Substitutions in a minibinder against a NIPSNAP domain-containing protein

The target was a NIPSNAP domain-containing protein from Bacteroidota.

Target sequence: MYLFVELWKPKQAWLDLSTAERAAYFEPLGPVIGGLVEQGLEIIGWSINDAVTDMRGDYTYIGAYRMPNLEFAETFEKMVRSVGWYDYFEQINARGPLMAPPDVLGHSIGL

Starting minibinder sequence: QEPSIDELKEEAEKLFEEVKEEAKKSDPDDDDDDVDEDEEMLDSIYSMFLFFLKNGGNPSLLRIIIRLLRRLLRRIRRRRRR

Modelled complex:
């Protein structure tokens, strides 16, 4: 089981589109997300990043997922690039296997 | 009237072959970076295709594979006209 987090914000190319063009870009992505859920994607949640929070990352949107395995996570990454997402959005990703908190802290201790 | 999973799979397979053939035609000596990008995109689409089929095949996922392949094919053909 993998944890996957993506943070994104619009580029100027997105801002230059009309509302209709933006809607048309997203329309085919709904069924794709539905198909990924059928194959094991779990959406923990999406959110709009609060304007004020301590140590705020400068991104507008948050998506968080659980995924069955690494191959799924890599396929998700390929899908995002393949649909032209990075033409419109600046994004960072963070992912890794789900671990118990003591195992994560233990890794940090043993550096 | 809706294509079956098998029909979508066949369409994707035909498009994979068509993209491969078109990429060979548009591989003159002077555009190595564009050829590398096309090959990487095709490999990525193929990896996704195999993954989706292994997990039961979903029409929506197969339709996006087909859409991506058609877009890649158009990009290769358009570049060749330049």
């Amino acid at each position: 089981m993998y944890l996957f987090v993506e943070l994104w914000k619009p580029k100027q190319a997105w801002l230059d589109l009309s509302t209709a063009e933006r809607a048309a870009y997203f329309e085919p992505l709904g069924p794709v997300i539905g198909g990924l859920v059928e194959q094991g994607l779990e959406i923990i949640g999406w959110s709009i990043n609060d304007a004020v929070t301590d140590m705020r990352g400068d991104y507008t949107y948050i998506g968080a997922y659980r995924m069955p395995n690494l191959e799924f996570a890599e396929t998700f990454e390929k899908m995002v690039r393949s649909v032209g997402w990075y033409d419109y959005f600046e994004q960072i990703n963070a992912r890794g296997p789900l671990m118990a908190p003591p195992d994560v802290l233990g890794h940090s201790i043993g550096l | 009237q809706e294509p079956s999973i098998d029909e979508l799979k066949e369409e994707a397979e035909k498009l994979f072959e068509e993209v491969k053939e078109e990429a060979k035609k548009s591989d003159p000596d002077d555009d190595d970076d564009d050829v590398d990008e096309d090959e990487e995109m095709l490999d990525s689409i193929y990896s996704m295709f195999l993954f989706f089929l292994k997990n039961g095949g979903n029409p929506s996922l197969l339709r996006i594979i087909i859409r991506l392949l058609r877009r890649l094919l158009r990009r290769i053909r358009r570049r060749r006209r330049r």

All structures and binding effects described here were predicted by a model rather than measured, and experiments might show otherwise.

In the first trial, when N58K was introduced into the starting design, predicted binding was greatly weakened. Asn58, in a binder loop, had formed a hydrogen bond with the target's Glu38, whereas the lysine variant could not be placed reliably on the target. Although lysine complements glutamate in charge, it was perhaps too long to reproduce the geometry of the short amide. The starting design remained the running best.

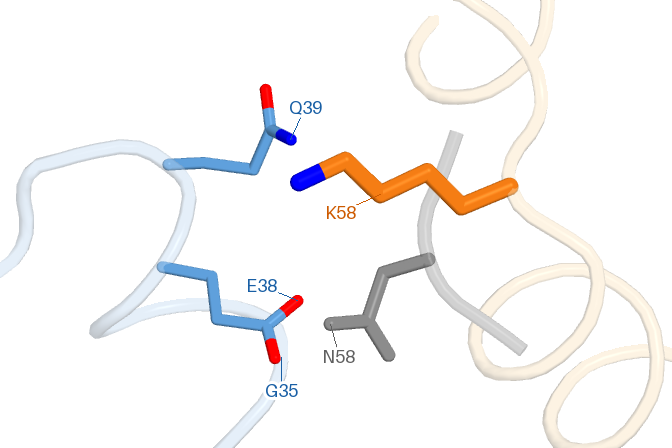
The N58K site with target Gly35, Glu38 and Gln39; in all close-ups the old side chain is gray, the new one orange and the target's residues blue. Throughout, dashed lines are the polar contacts of just the one model drawn; a bond that most other predictions lack is treated as absent in the text.

With K54Y, the binder was predicted to hold the target far less firmly. Lys54, on the binder's second helix, had made a salt bridge with target Glu71, and with tyrosine there no dependable binding arrangement emerged. A neutral ring cannot supply that charge pairing, which probably accounted for the loss.

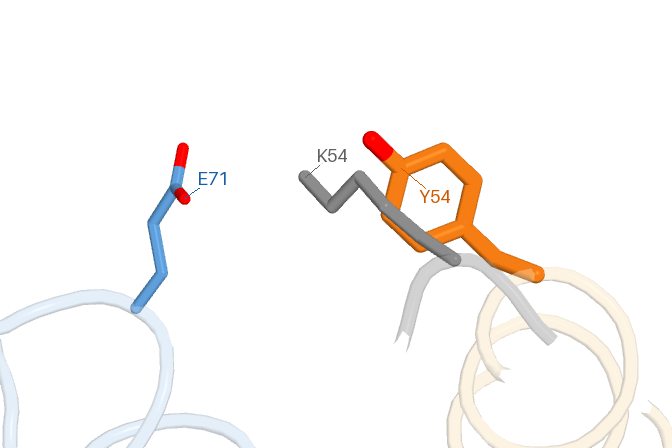
The K54Y substitution beside target Glu71.

N55Y, in the third trial, was expected to weaken binding severely. Asn55 of the binder's second helix had rested against target Gln39, but the variant's position on the target was uncertain. A bulky ring may have been hard to accommodate where a small amide had met a polar neighbor.

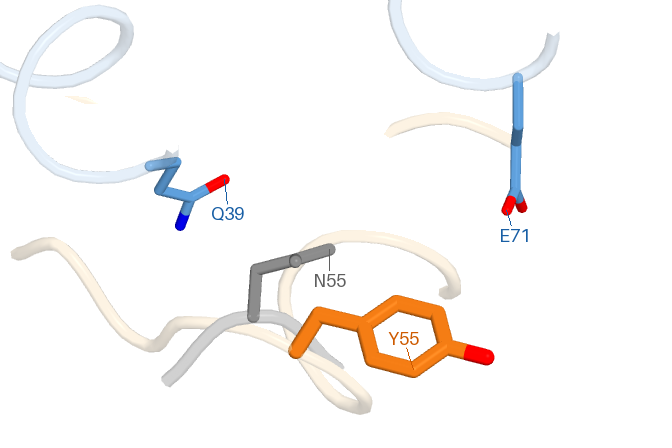
The N55Y variant laid onto the earlier design's pose, with target Gln39 and Glu71.

For the I45Y/L68T variant, the modelled interface bound much worse. In the binder, Ile45 on the second helix had made no lasting contact with the target, while Leu68 on the third had lain against target Ser82. No trustworthy complex was obtained. Threonine may have offered too little nonpolar surface, or tyrosine may have disturbed the binder's own packing; the trial could not separate these effects.

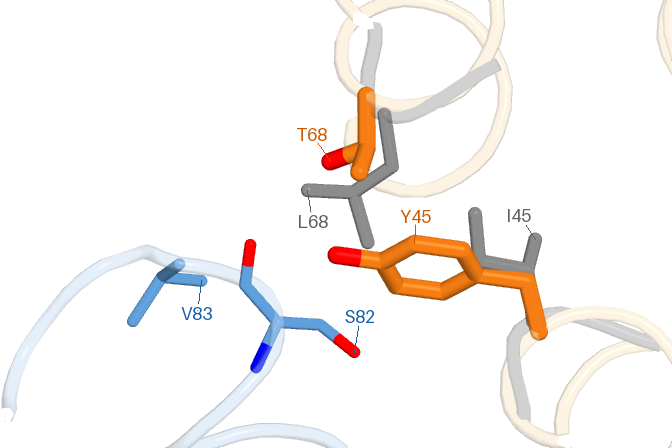
The I45Y/L68T variant superimposed on the earlier design's pose, with target Ser82 and Val83.

When S44Q/F52M was introduced into the running best, computed binding fell sharply. Both positions lay on the binder's second helix. Ser44 had only grazed target Lys78 and Ser82, whereas Phe52 had pressed against target Thr75 and Met79 and made a backbone hydrogen bond to target Gln39. The variant had no well-defined placement. Flexible methionine may have been a poor stand-in for a flat ring, though the glutamine could also have contributed.

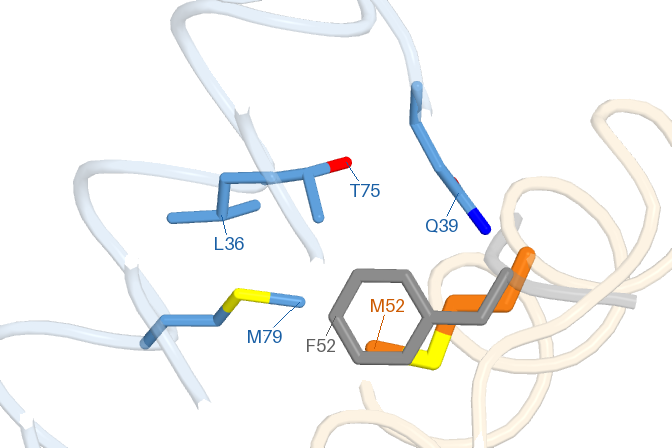
The F52M substitution among target Leu36, Gln39, Thr75 and Met79.

With F52Q/L61W, the binder held the target much less firmly in the prediction. Leu61, on the binder's third helix, had nestled among target Val32, Gly35, Leu36 and Gln39, adjoining the patch covered by binder Phe52. The new contacts could not be established. Tryptophan may have overfilled the leucine's site, and glutamine may have been too polar for the phenylalanine's, but neither effect was isolated.

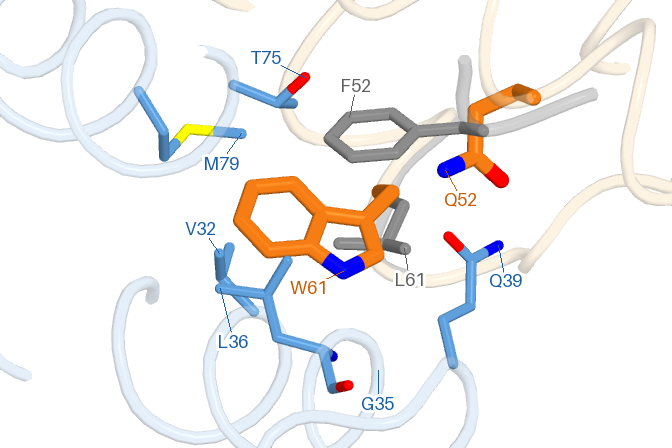
The F52Q/L61W variant laid onto the earlier design's pose, with target Val32, Gly35, Leu36, Gln39, Thr75 and Met79.

R71Y was expected to weaken binding greatly. From the binder's third helix, Arg71 had made a hydrogen bond to the backbone of target Ser82; with tyrosine, the model settled on no convincing complex. Arginine carries hydrogen-bond donors at the end of a long, flexible chain, well suited to reaching a backbone carbonyl, and a stiff ring probably could not take up the same position.

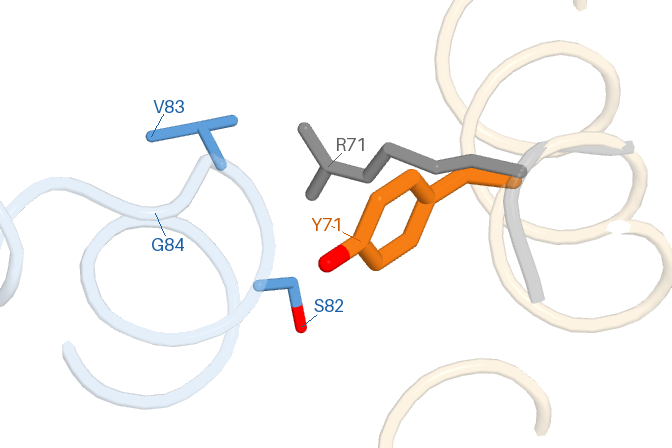
The R71Y variant overlaid on the earlier design's pose, with target Ser82, Val83 and Gly84.

For the F52N variant, predicted binding at the interface was far worse. The packing of binder Phe52 against target Thr75 and Met79 gave way to an unresolved binding mode. Here the substitution stood alone, and since asparagine can also make a backbone hydrogen bond, loss of the large hydrophobic ring was the likelier cause. That reading also fitted the variants carrying methionine or glutamine there.

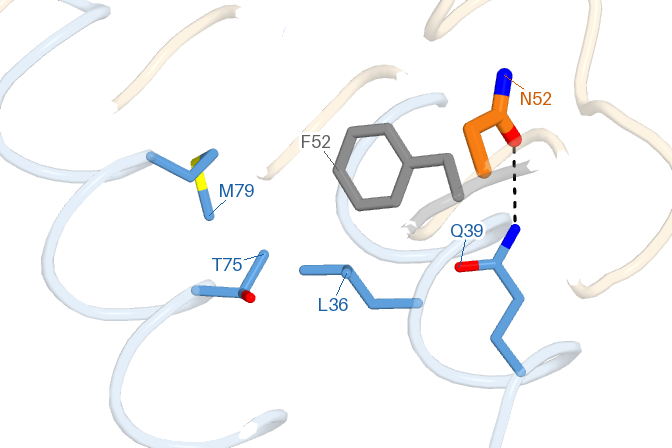
The F52N substitution with target Leu36, Gln39, Thr75 and Met79.

When F51I/L61M was introduced in the ninth trial, modelled binding was much weakened. Phe51, on the binder's second helix, had lain across target Glu71, Phe72 and Thr75, and binder Leu61 had filled the site around target Gly35. The variant could not be positioned with any certainty. Both replacements were hydrophobic, suggesting that shape mattered as well as nonpolar character at one or both positions.

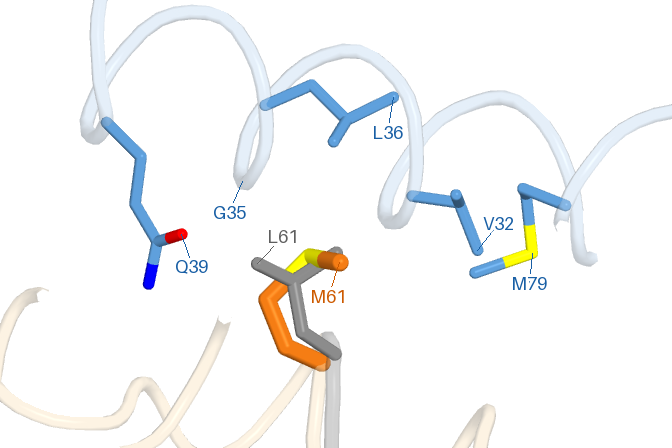
The L61M site, with the variant laid onto the earlier design's pose, among target Val32, Gly35, Leu36, Gln39 and Met79.

With S44E/R71S, the binder was predicted to hold the target less firmly. Binder Glu44 only brushed target Ser82, without the serine's light touch on target Lys78. Binder Ser71 made no steady contact, so the arginine's hydrogen bond to the target backbone was gone. Elsewhere, binder Ser47 parted from target Lys78, and binder Met48 from target Thr75. Serine was probably too short to replace arginine, although the glutamate's share in the decline was unknown.

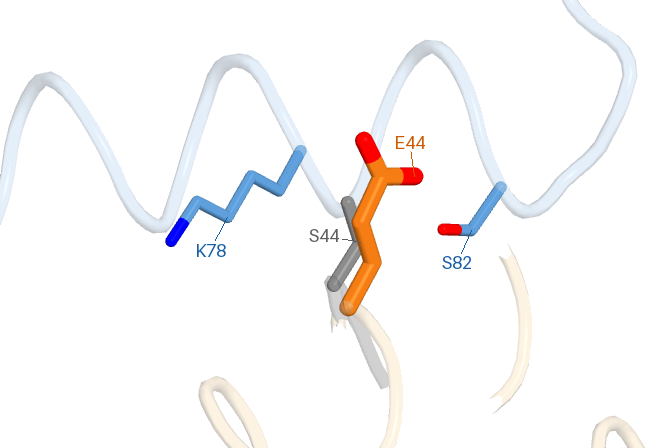
The S44E substitution near target Lys78 and Ser82.

I45T was expected to weaken binding. Neither isoleucine nor threonine at this position on the binder's second helix touched the target consistently, so the contacts did not explain the result. None of the substitutions up to this point was carried forward, and the starting design was still the running best.

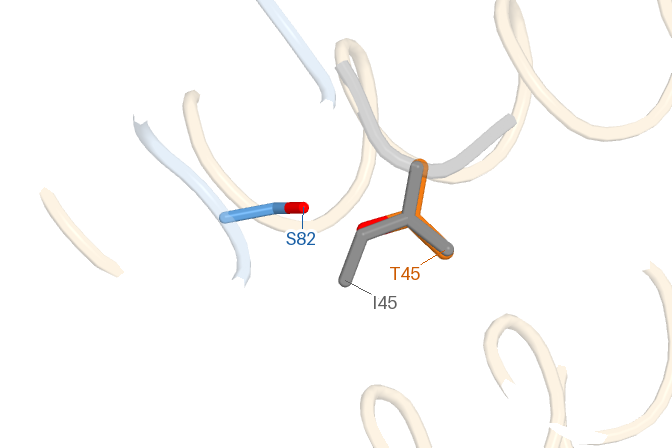
The I45T substitution, shown with target Ser82.

For the S47D variant, the computed interface bound better. Ser47, on the binder's second helix, had leaned against target Lys78; aspartate preserved that contact and added a salt bridge to the same lysine. The gain plausibly came from placing a negative charge on a short side chain already beside a positive partner. This variant became the running best.

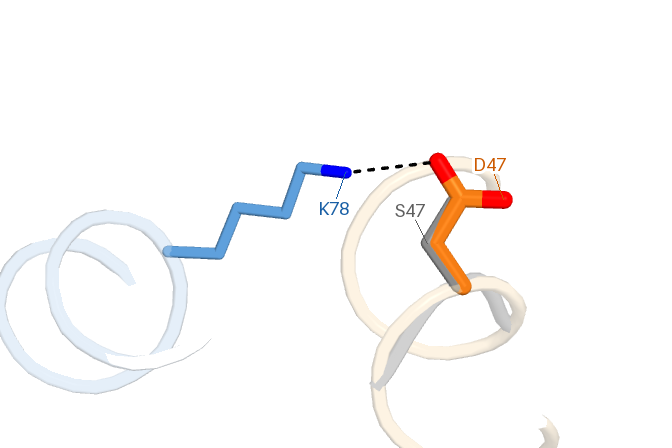
The S47D substitution beside target Lys78.

When M41L/M48I was introduced into the running best, predicted binding was greatly weakened. On the binder's second helix, Leu41 still met target Ser82, and Ile48 still met target Thr75, Lys78 and Met79. The losses lay elsewhere: binder Asp47 no longer packed against target Lys78, binder Phe52 left target Thr75, and binder Asn55 lost a backbone hydrogen bond that it had made to target Gln39 in the running best. Branched side chains in place of pliable methionines may have shifted how the helix sat. Neither substitution was kept.

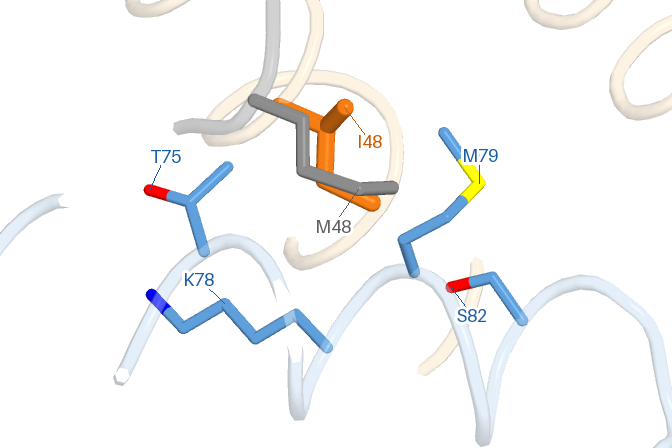
The M48I site in the M41L/M48I variant, with target Thr75, Lys78, Met79 and Ser82.

With S44G, the binder was modelled as holding the target far less firmly. In the running best, binder Ser44 had rested against target Lys78, but the glycine variant yielded no reliable complex. Glycine has no side chain and tends to destabilize helices, and either property could have been responsible. The S47D design remained the running best.

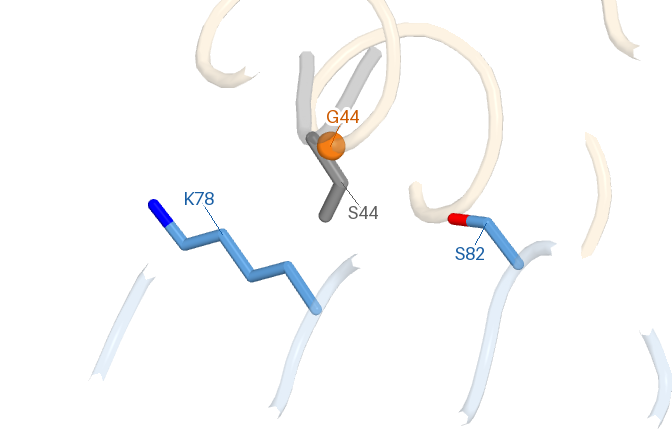
The S44G substitution with target Lys78 and Ser82.

Q1S/S44D was expected to improve binding. The binder's first residue, in a terminal loop, had no persistent target contact as either glutamine or serine. Binder Asp44 lay against target Lys78 as the serine had, while binder Met41 lost its contact with target Ser82. Extra negative charge near the lysine may have helped, but no salt bridge from Asp44 was seen, and neither substitution was tested alone. Both were carried into the new running best.

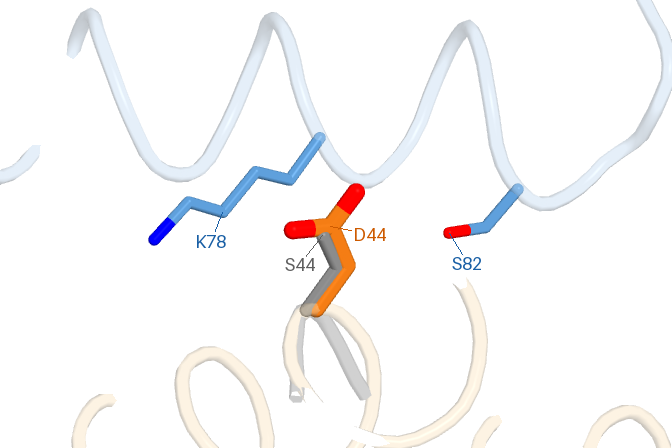
The S44D substitution with target Lys78 and Ser82.

For the M48I variant of that design, the interface was predicted to bind worse. Binder Ile48 retained the methionine's contacts with target Thr75, Lys78 and Met79, yet binder Phe52 again lost touch with target Thr75. Isoleucine branches close to the backbone and may have unsettled the packing of the phenylalanine one helical turn away. The substitution was not kept.

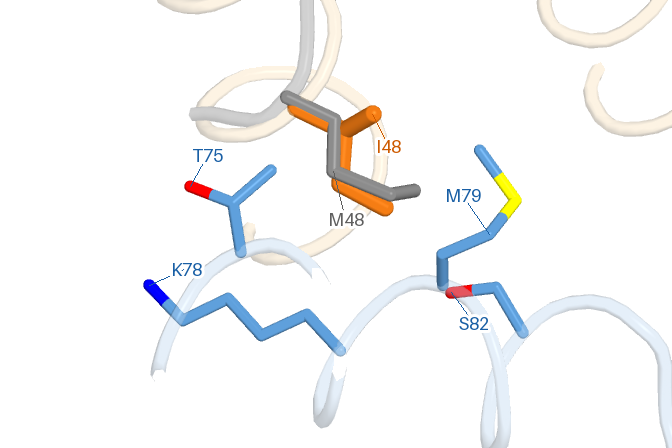
The M48I substitution among target Thr75, Lys78, Met79 and Ser82.

The best design overall carried Q1S/S44D/S47D. It was predicted to bind far better than the starting design, and its interface was modelled with confidence.

Final minibinder sequence: SEPSIDELKEEAEKLFEEVKEEAKKSDPDDDDDDVDEDEEMLDDIYDMFLFFLKNGGNPSLLRIIIRLLRRLLRRIRRRRRR

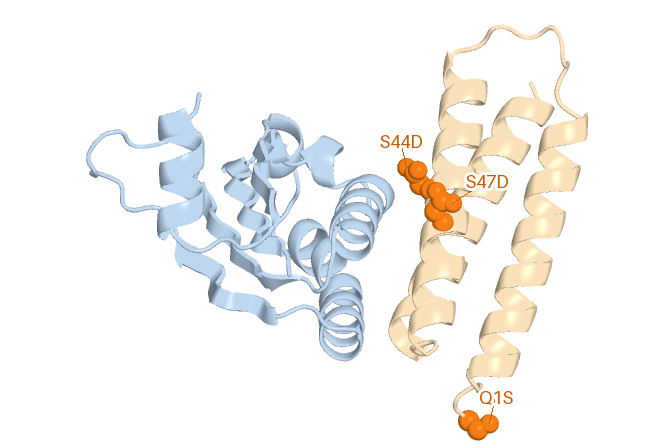
The whole final complex, with the target pale blue, the binder pale orange and the side chains that differ from the start as orange spheres.

The predictions favored a binder whose second and third helices presented a closely fitted hydrophobic center. This meant flexible methionine at position 48 and phenylalanines at 51 and 52, gathered around target Thr75, with leucine at 61 against target Val32, Gly35, Leu36 and Gln39. Binder Leu68 extended the surface to target Ser82 and Val83. The evidence for positions 51, 61 and 68 came only from paired substitutions, and binder Ser60, Ile64 and Arg67 touched the target but were never varied.

Around that center, the predictions favored matched polar partners: aspartate at binder position 47, and less certainly at 44, beside target Lys78; lysine at 54 for target Glu71; asparagines at 55 and 58 for target Gln39 and Glu38, respectively; and arginine at 71 for the backbone of target Ser82. They argued against tyrosine at binder positions 54, 55 or 71, lysine at 58, loss of the ring at 52, isoleucine at 48 and glycine at 44, and against threonine at 45 even though that position made no steady contact with the target.